# Sequence variation in an antibody Fv directed at an anti-sigma factor antagonist

The target was an anti-sigma factor antagonist, a type of protein that helps regulate bacterial transcription. Its binding site was largely helical, with a nonpolar centre bordered by loops and charged side chains.

Target sequence: MNAGIGQTWRSKTTVRNRTAVVTLFGELDIAGAGELRDVLHAAIARATQVQVDMARVTFIDSTVLTTFVNAHHRAADASVSFAVVNPAGHVRRVLTMTGILSLLTSPEDDD

Starting Fv: VH: QVQLVQSGAEVKKPGSSVKVSCKASGGTLRTILYHWVRQAPGQGLEWIGRILLFLGIANYNQKFKGRATITADKSTSTAYMELSSLRSEDTAVYYCARTILGDGESSTYWGQGTLVTVSS VL: QIQLTQSPSSLSASVGDRVTITCSASSSIGILYWYQQKPGKAPKAWIYYASNLMSGVPSRFSGSGSGTDYTLTISSLQPEDFATYYCQQVGDKDVTFGGGTKVEIK

Computed backbone of the complex, before any changes:
């Protein structure tokens, strides 16, 4: 549990059988982008597959979009499969309208 | 208040290229998306492509693949669309439209349009 | 690429009439906009996410639909409503417009 007092978001990471599942909660914005980057990079270092579960995320901004895109590129460079799963509501609309939904939700085969 | 100002009308010969600019006044840290859309005389609206300003990620209508290039300069809040190998059927008004995302409602504003005429 | 078919392509109606415009997609879509365009002017966003009116749009306008079938309705046509209306789908890979529906005064 990495949530602090007054923080708008939190994460949990579970790693088993070389798969990391990063579950995210709440509203992600610039205030949390650095910690989110560190969580994602650590998961990529520990696994051959990373799934970022967004089912309980209700908001993202442009800084967070950048964080996810950068993590995707880092995972590809390390031959780690990286995918966002369960984007919903506002988050799914943002990913769709920006044209990055399939980039982030399609498991990569290390191309 | 967001205002989009496009570059002026252009007359081009077949085989040449055109680059249209679209500058926004006012800035925001929200997710900003630019679309390019054209309308030939007496015709409907046709999507050319879009760009996500701060990431520079662009997507294109397959019809324009290889001919259209959309770029952006986030320091000046300016989007650009370049169309190469122009033909007479590329004569149209070219519009930019800016959408700001981040609160569930979209704010979409259109530029005034840029007439590009392709003639021999 | 998703195709959007608008019906009718044009219509003539009297002030006060109820007008219905349809937009049919070749496959299920998740994000649909309606635009109003008057001659010589840039389009204006009119309805977002199928059913939500943009700020300043009169309440006589409504949008409905999901999946492949969408409608724009004007409950009591006014002189300022004569325009061409376009539907637009916004997808992850592409964006398409319908062919437009021109609404003319009878």
């Amino acid at each position: 549990m990495n949530a602090g007092i007054g923080q708008t978001w939190r994460s949990k990471t579970t790693v088993r059988n070389r798969t990391a599942v990063v579950t995210l909660f709440g509203e992600l914005d610039i205030a949390g982008a650095g910690e989110l980057r560190d969580v994602l990079h650590a998961a990529i270092a520990r696994a051959t597959q990373v799934q970022v579960d967004m089912a309980r995320v209700t908001f993202i901004d442009s800084t967070v979009l950048t964080t996810f895109v950068n993590a995707h590129h880092r995972a590809a460079d390390a031959s780690v499969s990286f995918a966002v799963v369960n984007p919903a509501g506002h988050v799914r609309r943002v990913l769709t309208m920006t044209g990055i939904l399939s980039l982030l939700t399609s498991p990569e085969d290390d191309d | 208040q967001v205002q989009l100002v496009q570059s002026g009308a252009e007359v081009k010969k077949p085989g040449s290229s055109v680059k249209v600019s679209c500058k926004a006044s006012g800035g925001t840290l929200r997710t900003i998306l630019y679309h390019w859309v054209r309308q030939a005389p007496g015709q409907g609206l046709e999507w050319i492509g879009r760009i996500l300003l701060f990431l520079g990620i662009a997507n294109y209508n397959q019809k324009f693949k290889g001919r259209a290039t959309i770029t952006a300069d986030k320091s000046t809040s300016t989007a650009y669309m370049e169309l190469s190998s122009l033909r007479s059927e590329d004569t149209a008004v070219y519009y930019c439209a800016r959408t700001i995302l981040g609160d569930g409602e979209s704010s979409t504003y259109w530029g005034q349009g840029t007439l590009v005429t392709v003639s021999s | 690429q998703i195709q959007l078919t608008q019906s009718p392509s044009s219509l003539s109606a009297s002030v006060g009439d109820r007008v219905t415009i349809t937009c049919s997609a070749s496959s299920s879509i998740g994000i649909l906009y309606w635009y109003q365009q008057k001659p010589g002017k840039a389009p204006k966003a009119w309805i977002y996410y199928a059913s939500n009116l943009m700020s300043g749009v009169p309440s006589r306008f409504s949008g409905s639909g999901s999946g492949t079938d969408y409608t724009l309705t004007i409950s009591s046509l006014q002189p300022e409503d004569f325009a061409t209306y376009y539907c637009q789908q916004v997808g992850d890979k592409d964006v398409t417009f319908g062919g437009g529906t021109k609404v003319e005064i009878k």

All structures and changes in binding were computational predictions, and none was tested experimentally. Numbering is sequential along each chain rather than following an antibody scheme. Binder residues are marked VH or VL, and unmarked residues belong to the target.

## Trial 1

In the starting design, VH asparagine 59 was mutated to tyrosine, VH glycine 102 to threonine and VL glycine 91 to leucine. The original residues only grazed the target, respectively at Thr98 and Gly99, at Phe59 and His90, and at Thr96.

The variant was inferior by the score, so the start remained the current lead. VH Tyr59 hydrogen-bonded to the Gly99 backbone, but neither glycine replacement made firm contact, and VH Ile57 left Ile100. Replacing flexible glycines may have strained the loops.

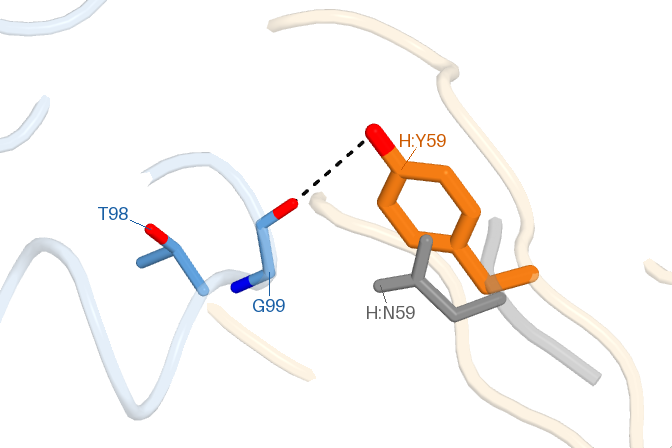
VH asparagine 59 (gray) to tyrosine (orange), with target Thr98 and Gly99 in blue. Here and below, any dashes link polar atoms that lie close in one sampled model; a bond that most other predictions lack is treated as absent in the text.

## Trial 2

This trial combined VH leucine 52 to isoleucine, VH serine 106 to valine and VL aspartate 92 to phenylalanine. VH Leu52 had rested on Thr98, VH Ser106 had brushed Met97, and VL Asp92 had hydrogen-bonded to the backbone from Ile100 to Ser102 and to the Ser102 side chain.

The combination was predicted to destabilize the complex severely and was discarded. The pose shifted, with VH Val106 reaching Arg93, Val94 and Met97, VH Ile52 nearly leaving Thr98, and VL Phe92 meeting Ile100 and Leu103. The added nonpolar contact probably could not compensate for the disrupted packing and hydrogen bonding.

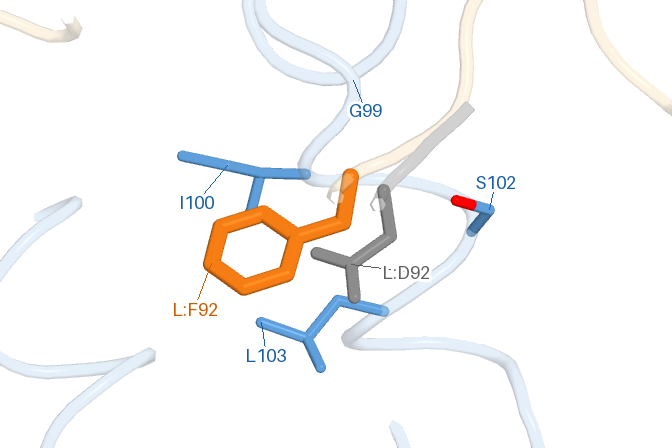
VL aspartate 92 to phenylalanine near target Gly99, Ile100, Ser102 and Leu103, with the old binder superimposed on the new pose.

## Trial 3

VH aspartate 103, in marginal contact with His90, was mutated to arginine. The change was predicted to stabilize the complex, and the variant became the current lead. VH Arg103 formed a salt bridge with Glu27 and lay against Phe59. A long, positive side chain likely suited this acidic edge better than a short, negative one.

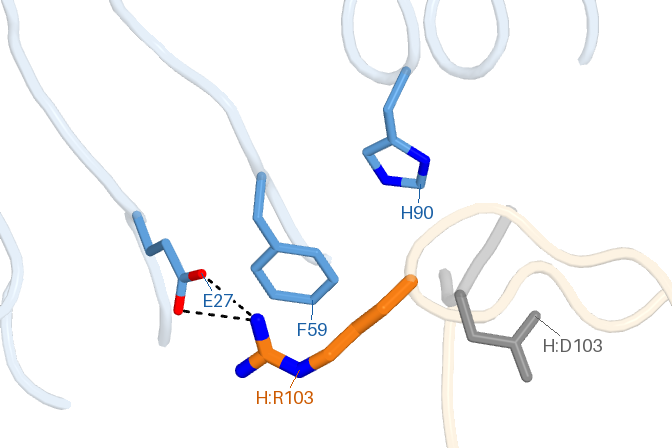
VH aspartate 103 to arginine, with target Glu27, Phe59 and His90.

## Trial 4

VL tyrosine 49, which lay against Arg93 and Met97, was mutated to tryptophan. The score was essentially unchanged, and tyrosine was kept. VL Trp49 retained only the Arg93 contact, so the larger ring apparently offered no advantage.

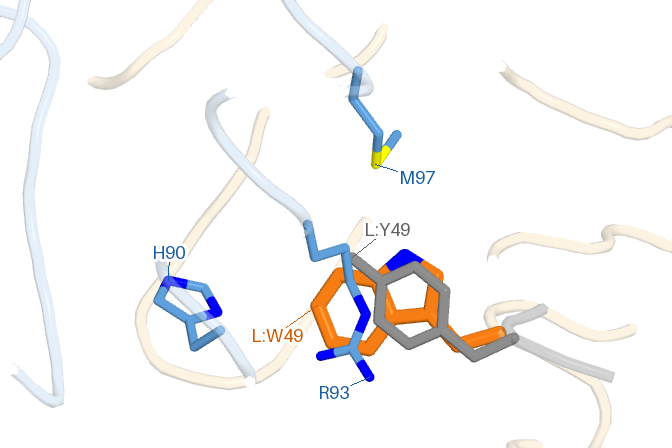
VL tyrosine 49 to tryptophan, beside target His90, Arg93 and Met97.

## Trial 5

VH leucine 52 to threonine was paired with VL aspartate 92 to tryptophan. The leucine had contacted Thr98, and the aspartate the segment from Gly99 to Ser102.

This pair was inferior by the score and was dropped. VH Thr52 scarcely reached Thr98, while VL Trp92 touched Thr96, Leu101 and Ser102 without the aspartate's hydrogen bonds. Either loss could have been responsible.

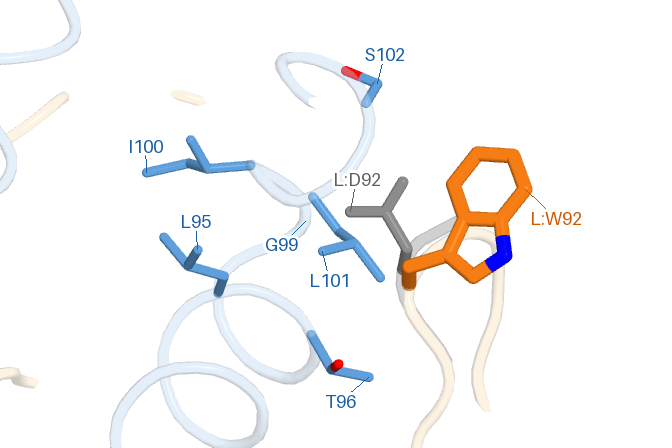
VL aspartate 92 to tryptophan, with target residues including Thr96, Leu101 and Ser102.

## Trial 6

VL aspartate 92, hydrogen-bonded to Ile100, Leu101 and Ser102, was mutated to glutamate. Predicted stability stayed about the same, and the current lead stood. VL Glu92 lost the bond to Ile100 but kept those to Leu101 and Ser102, suggesting that a longer hydrogen-bond acceptor could serve the same role.

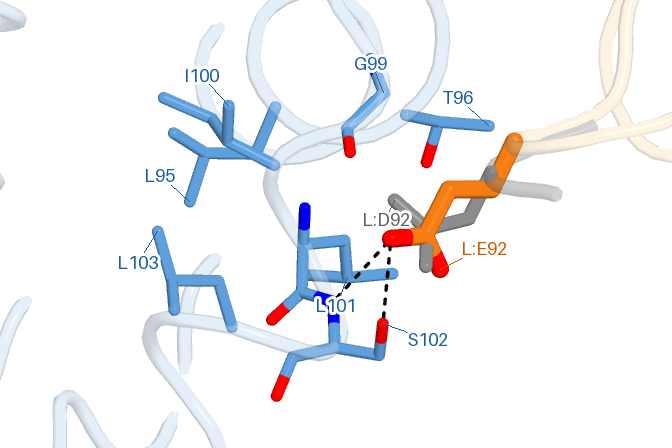
VL aspartate 92 to glutamate, alongside target Gly99 to Leu103.

## Trial 7

In VH, isoleucine 57 was mutated to methionine, asparagine 59 to tyrosine and arginine 103 to glycine. The isoleucine had contacted Ile100, the asparagine had skimmed Thr98 and Gly99, and the arginine had engaged Glu27 and Phe59.

Together the mutations were predicted to destabilize the complex, and none was retained. VH Met57 still met Ile100 and VH Tyr59 again bonded to the Gly99 backbone, but VH Gly103 could form no salt bridge. That loss was a plausible cause, although it was not isolated.

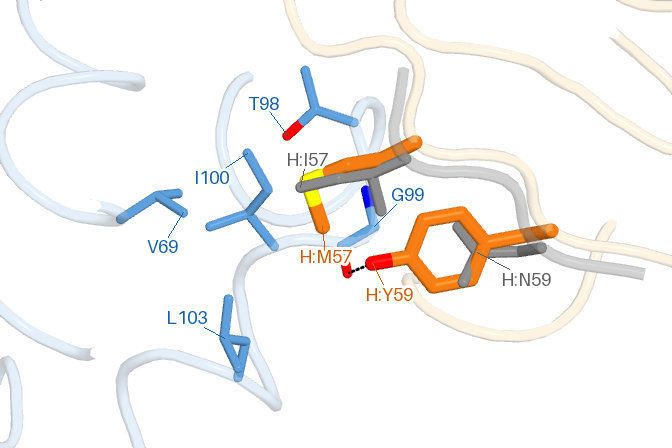
VH asparagine 59 to tyrosine and VH isoleucine 57 to methionine, near target Val69, Gly99 and Ile100.

## Trial 8

The mutations were VH isoleucine 57 to valine, VL tyrosine 49 to glutamine and VL aspartate 92 to glutamine. These positions had contacted Ile100, Arg93 with Met97, and Gly99 through Ser102, respectively.

By the score, the variant was inferior to the current lead and was set aside. VH Val57 hardly reached Ile100, VL Gln49 kept only Arg93, and VL Gln92 bonded to Leu101 and Ser102 but not Ile100. Thinner packing, perhaps together with the lost charge, may have accounted for the decline.

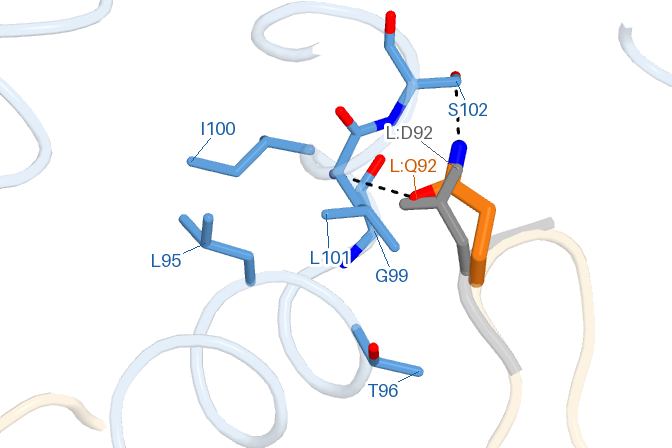
VL aspartate 92 to glutamine, with target Leu95, Thr96 and Gly99 to Ser102.

## Trial 9

VH phenylalanine 54, which touched Ser62, was mutated to valine, and VL glycine 30, which had no consistent partner, to glutamate.

The variant was superior by the score and became the current lead. VH Val54 stayed on Ser62, VL Glu30 formed a salt bridge with Arg92, and VH Leu29 gained contacts with target Ile30 and Ser62. The new charge pair offered a likely explanation, though the valine may also have contributed.

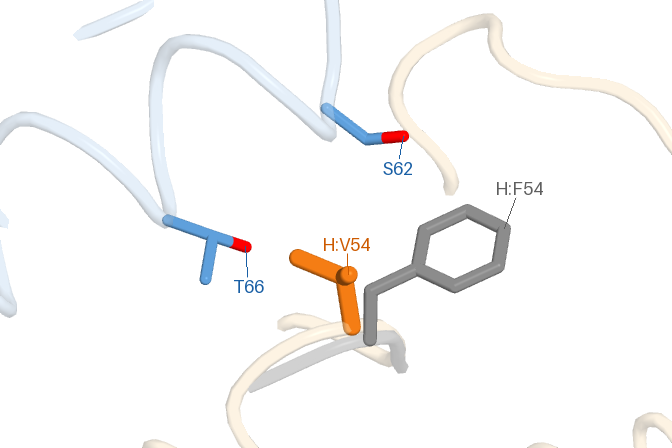
VH phenylalanine 54 to valine, beside target Ser62 and Thr66.

## Trial 10

VH threonine 31, which rested against Leu65, was mutated to isoleucine. The mutation was predicted to be roughly neutral and was not adopted. VH Ile31 reached Asp61, Ser62 and Val94 as well as Leu65. The contacts did not explain why this wider footprint brought no gain.

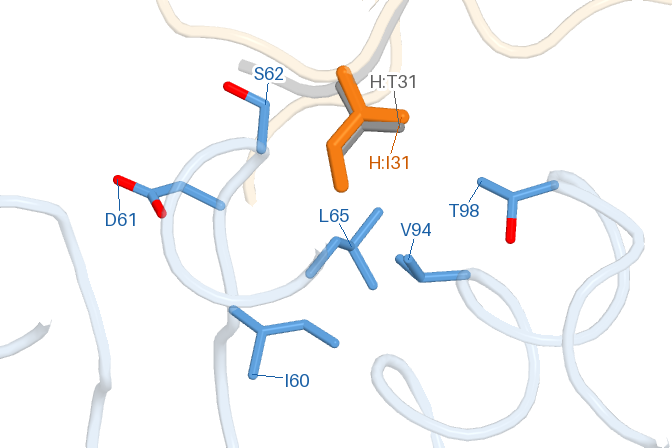
VH threonine 31 to isoleucine, among target residues including Asp61, Ser62, Leu65 and Val94.

## Trial 11

VH valine 54 to leucine accompanied VH arginine 103 to asparagine. The valine had touched Ser62, and the arginine Glu27 and Phe59.

The pair was predicted to destabilize the complex, leaving the current lead in place. VH Leu54 and VH Asn103 still met Ser62 and Phe59, respectively, but the salt bridge disappeared, as did contacts from VH Leu29 and VH Thr31. As in trial 7, removing the positive charge was a probable contributor.

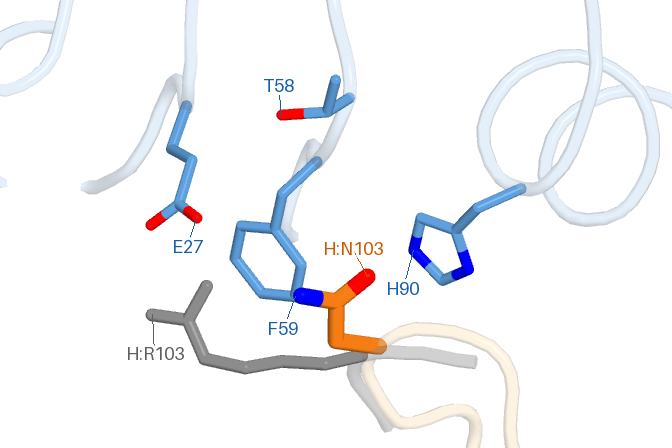
VH arginine 103 to asparagine, with target Glu27, Thr58, Phe59 and His90.

## Trial 12

VH leucine 52, now seated against Thr98 and Ile100, was mutated to lysine. The result was inferior by the score, and leucine stayed. VH Lys52 kept Thr98 but lost Ile100, and VH Leu29 lost contacts as well. A charged group was presumably poorly suited to this largely nonpolar patch.

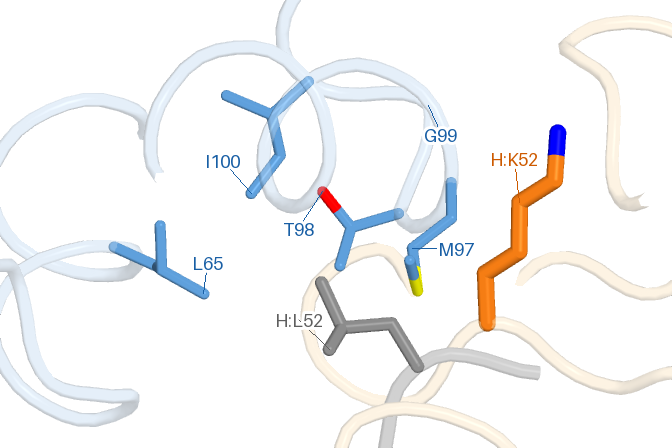
VH leucine 52 to lysine, near target Leu65 and Met97 to Ile100.

## Trial 13

VL tyrosine 33, one of several residues surrounding Met97, was mutated to methionine. The two designs were comparable by the score, so the current lead was retained. VL Met33 also lay against Met97, implying that nonpolar contact mattered more here than the ring or its hydroxyl.

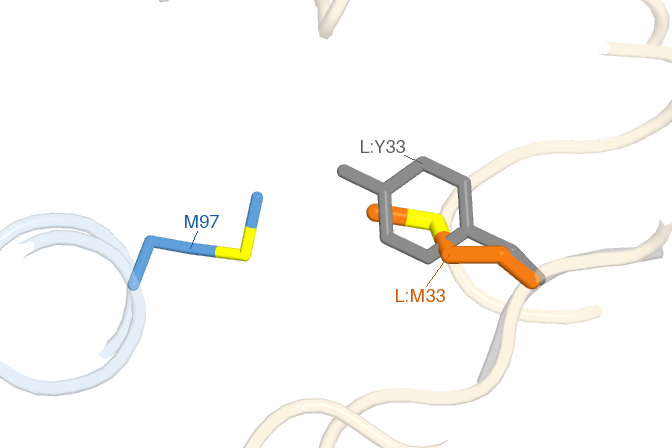
VL tyrosine 33 to methionine, beside target Met97.

## Trial 14

VH arginine 30 was mutated to glycine, VH leucine 33 to isoleucine and VL aspartate 92 to serine. The arginine had lightly touched Ser62, the leucine had contacted Met97 and Thr98, and the aspartate had bonded to Ile100 through Ser102.

This set was predicted to stabilize the complex and was carried forward. VH Gly30 remained peripheral, VH Ile33 kept Thr98, and VL Ser92 hydrogen-bonded to Leu101 and Ser102. The contacts did not account for the gain. A neutral hydroxyl may have been cheaper to bury than a carboxylate, but no single mutation could be credited.

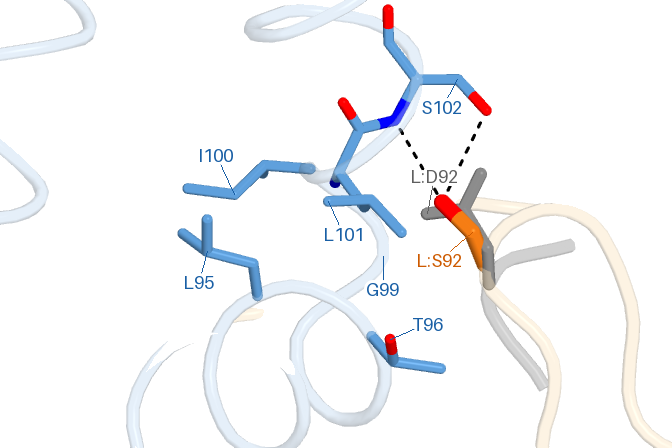
VL aspartate 92 to serine, alongside target Gly99 to Ser102.

## Trial 15

VH leucine 52, still in contact with Thr98 and Ile100, was mutated to glutamate. The substitution was predicted to destabilize the complex and was rejected. VH Glu52 retained Thr98 and hydrogen-bonded to Ser62, but lost Ile100. The new bond probably did not repay the cost of placing a charge in nonpolar surroundings.

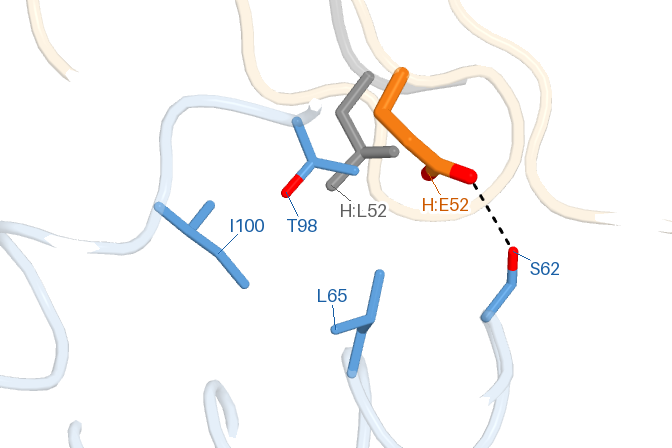
VH leucine 52 to glutamate, with target Ser62, Leu65, Thr98 and Ile100.

## The resulting design and the target's preferences

The best design came from trial 14 and included the mutations of trials 3 and 9. It was far superior to the start by the score, and its interface was predicted with confidence.

Final Fv: VH: QVQLVQSGAEVKKPGSSVKVSCKASGGTLGTIIYHWVRQAPGQGLEWIGRILLVLGIANYNQKFKGRATITADKSTSTAYMELSSLRSEDTAVYYCARTILGRGESSTYWGQGTLVTVSS VL: QIQLTQSPSSLSASVGDRVTITCSASSSIEILYWYQQKPGKAPKAWIYYASNLMSGVPSRFSGSGSGTDYTLTISSLQPEDFATYYCQQVGSKDVTFGGGTKVEIK

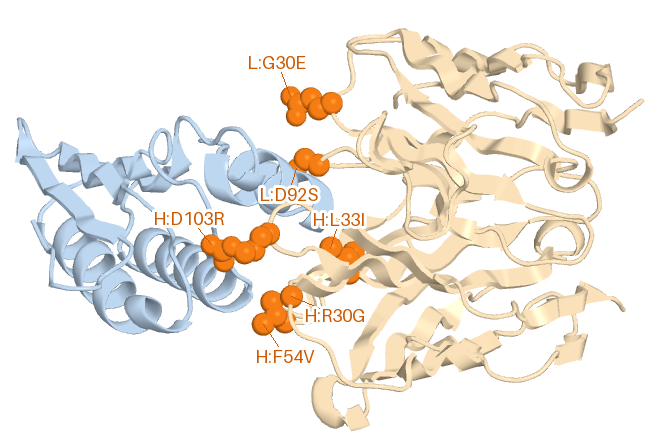
The final complex, with the target in pale blue, the binder in pale orange and side chains differing from the start as orange spheres.

The predictions favored a nonpolar core, with VH Leu101, VL Ile31, VL Tyr33 and VL Val90 surrounding Met97, and VH Ile33, VH Leu52 and VH Ile57 covering Thr98 and Ile100. Methionine was tolerated at VL 33. At the rim, they favored complementary charges, with VH Arg103 facing Glu27 and, on less direct evidence, VL Glu30 facing Arg92. The target backbone was engaged by VH Arg50 and by VL 92, where serine, aspartate or glutamate could hydrogen-bond to Leu101 and Ser102.

The predictions disfavored either charge at VH 52, where every design lacking leucine was inferior. Aromatic residues at VL 92 and removal of VH Arg103 also appeared only in inferior designs, though always alongside other mutations. Extra bulk at VH 31 or VL 49 brought no predicted benefit, suggesting that matching the local chemistry mattered more than enlarging a side chain.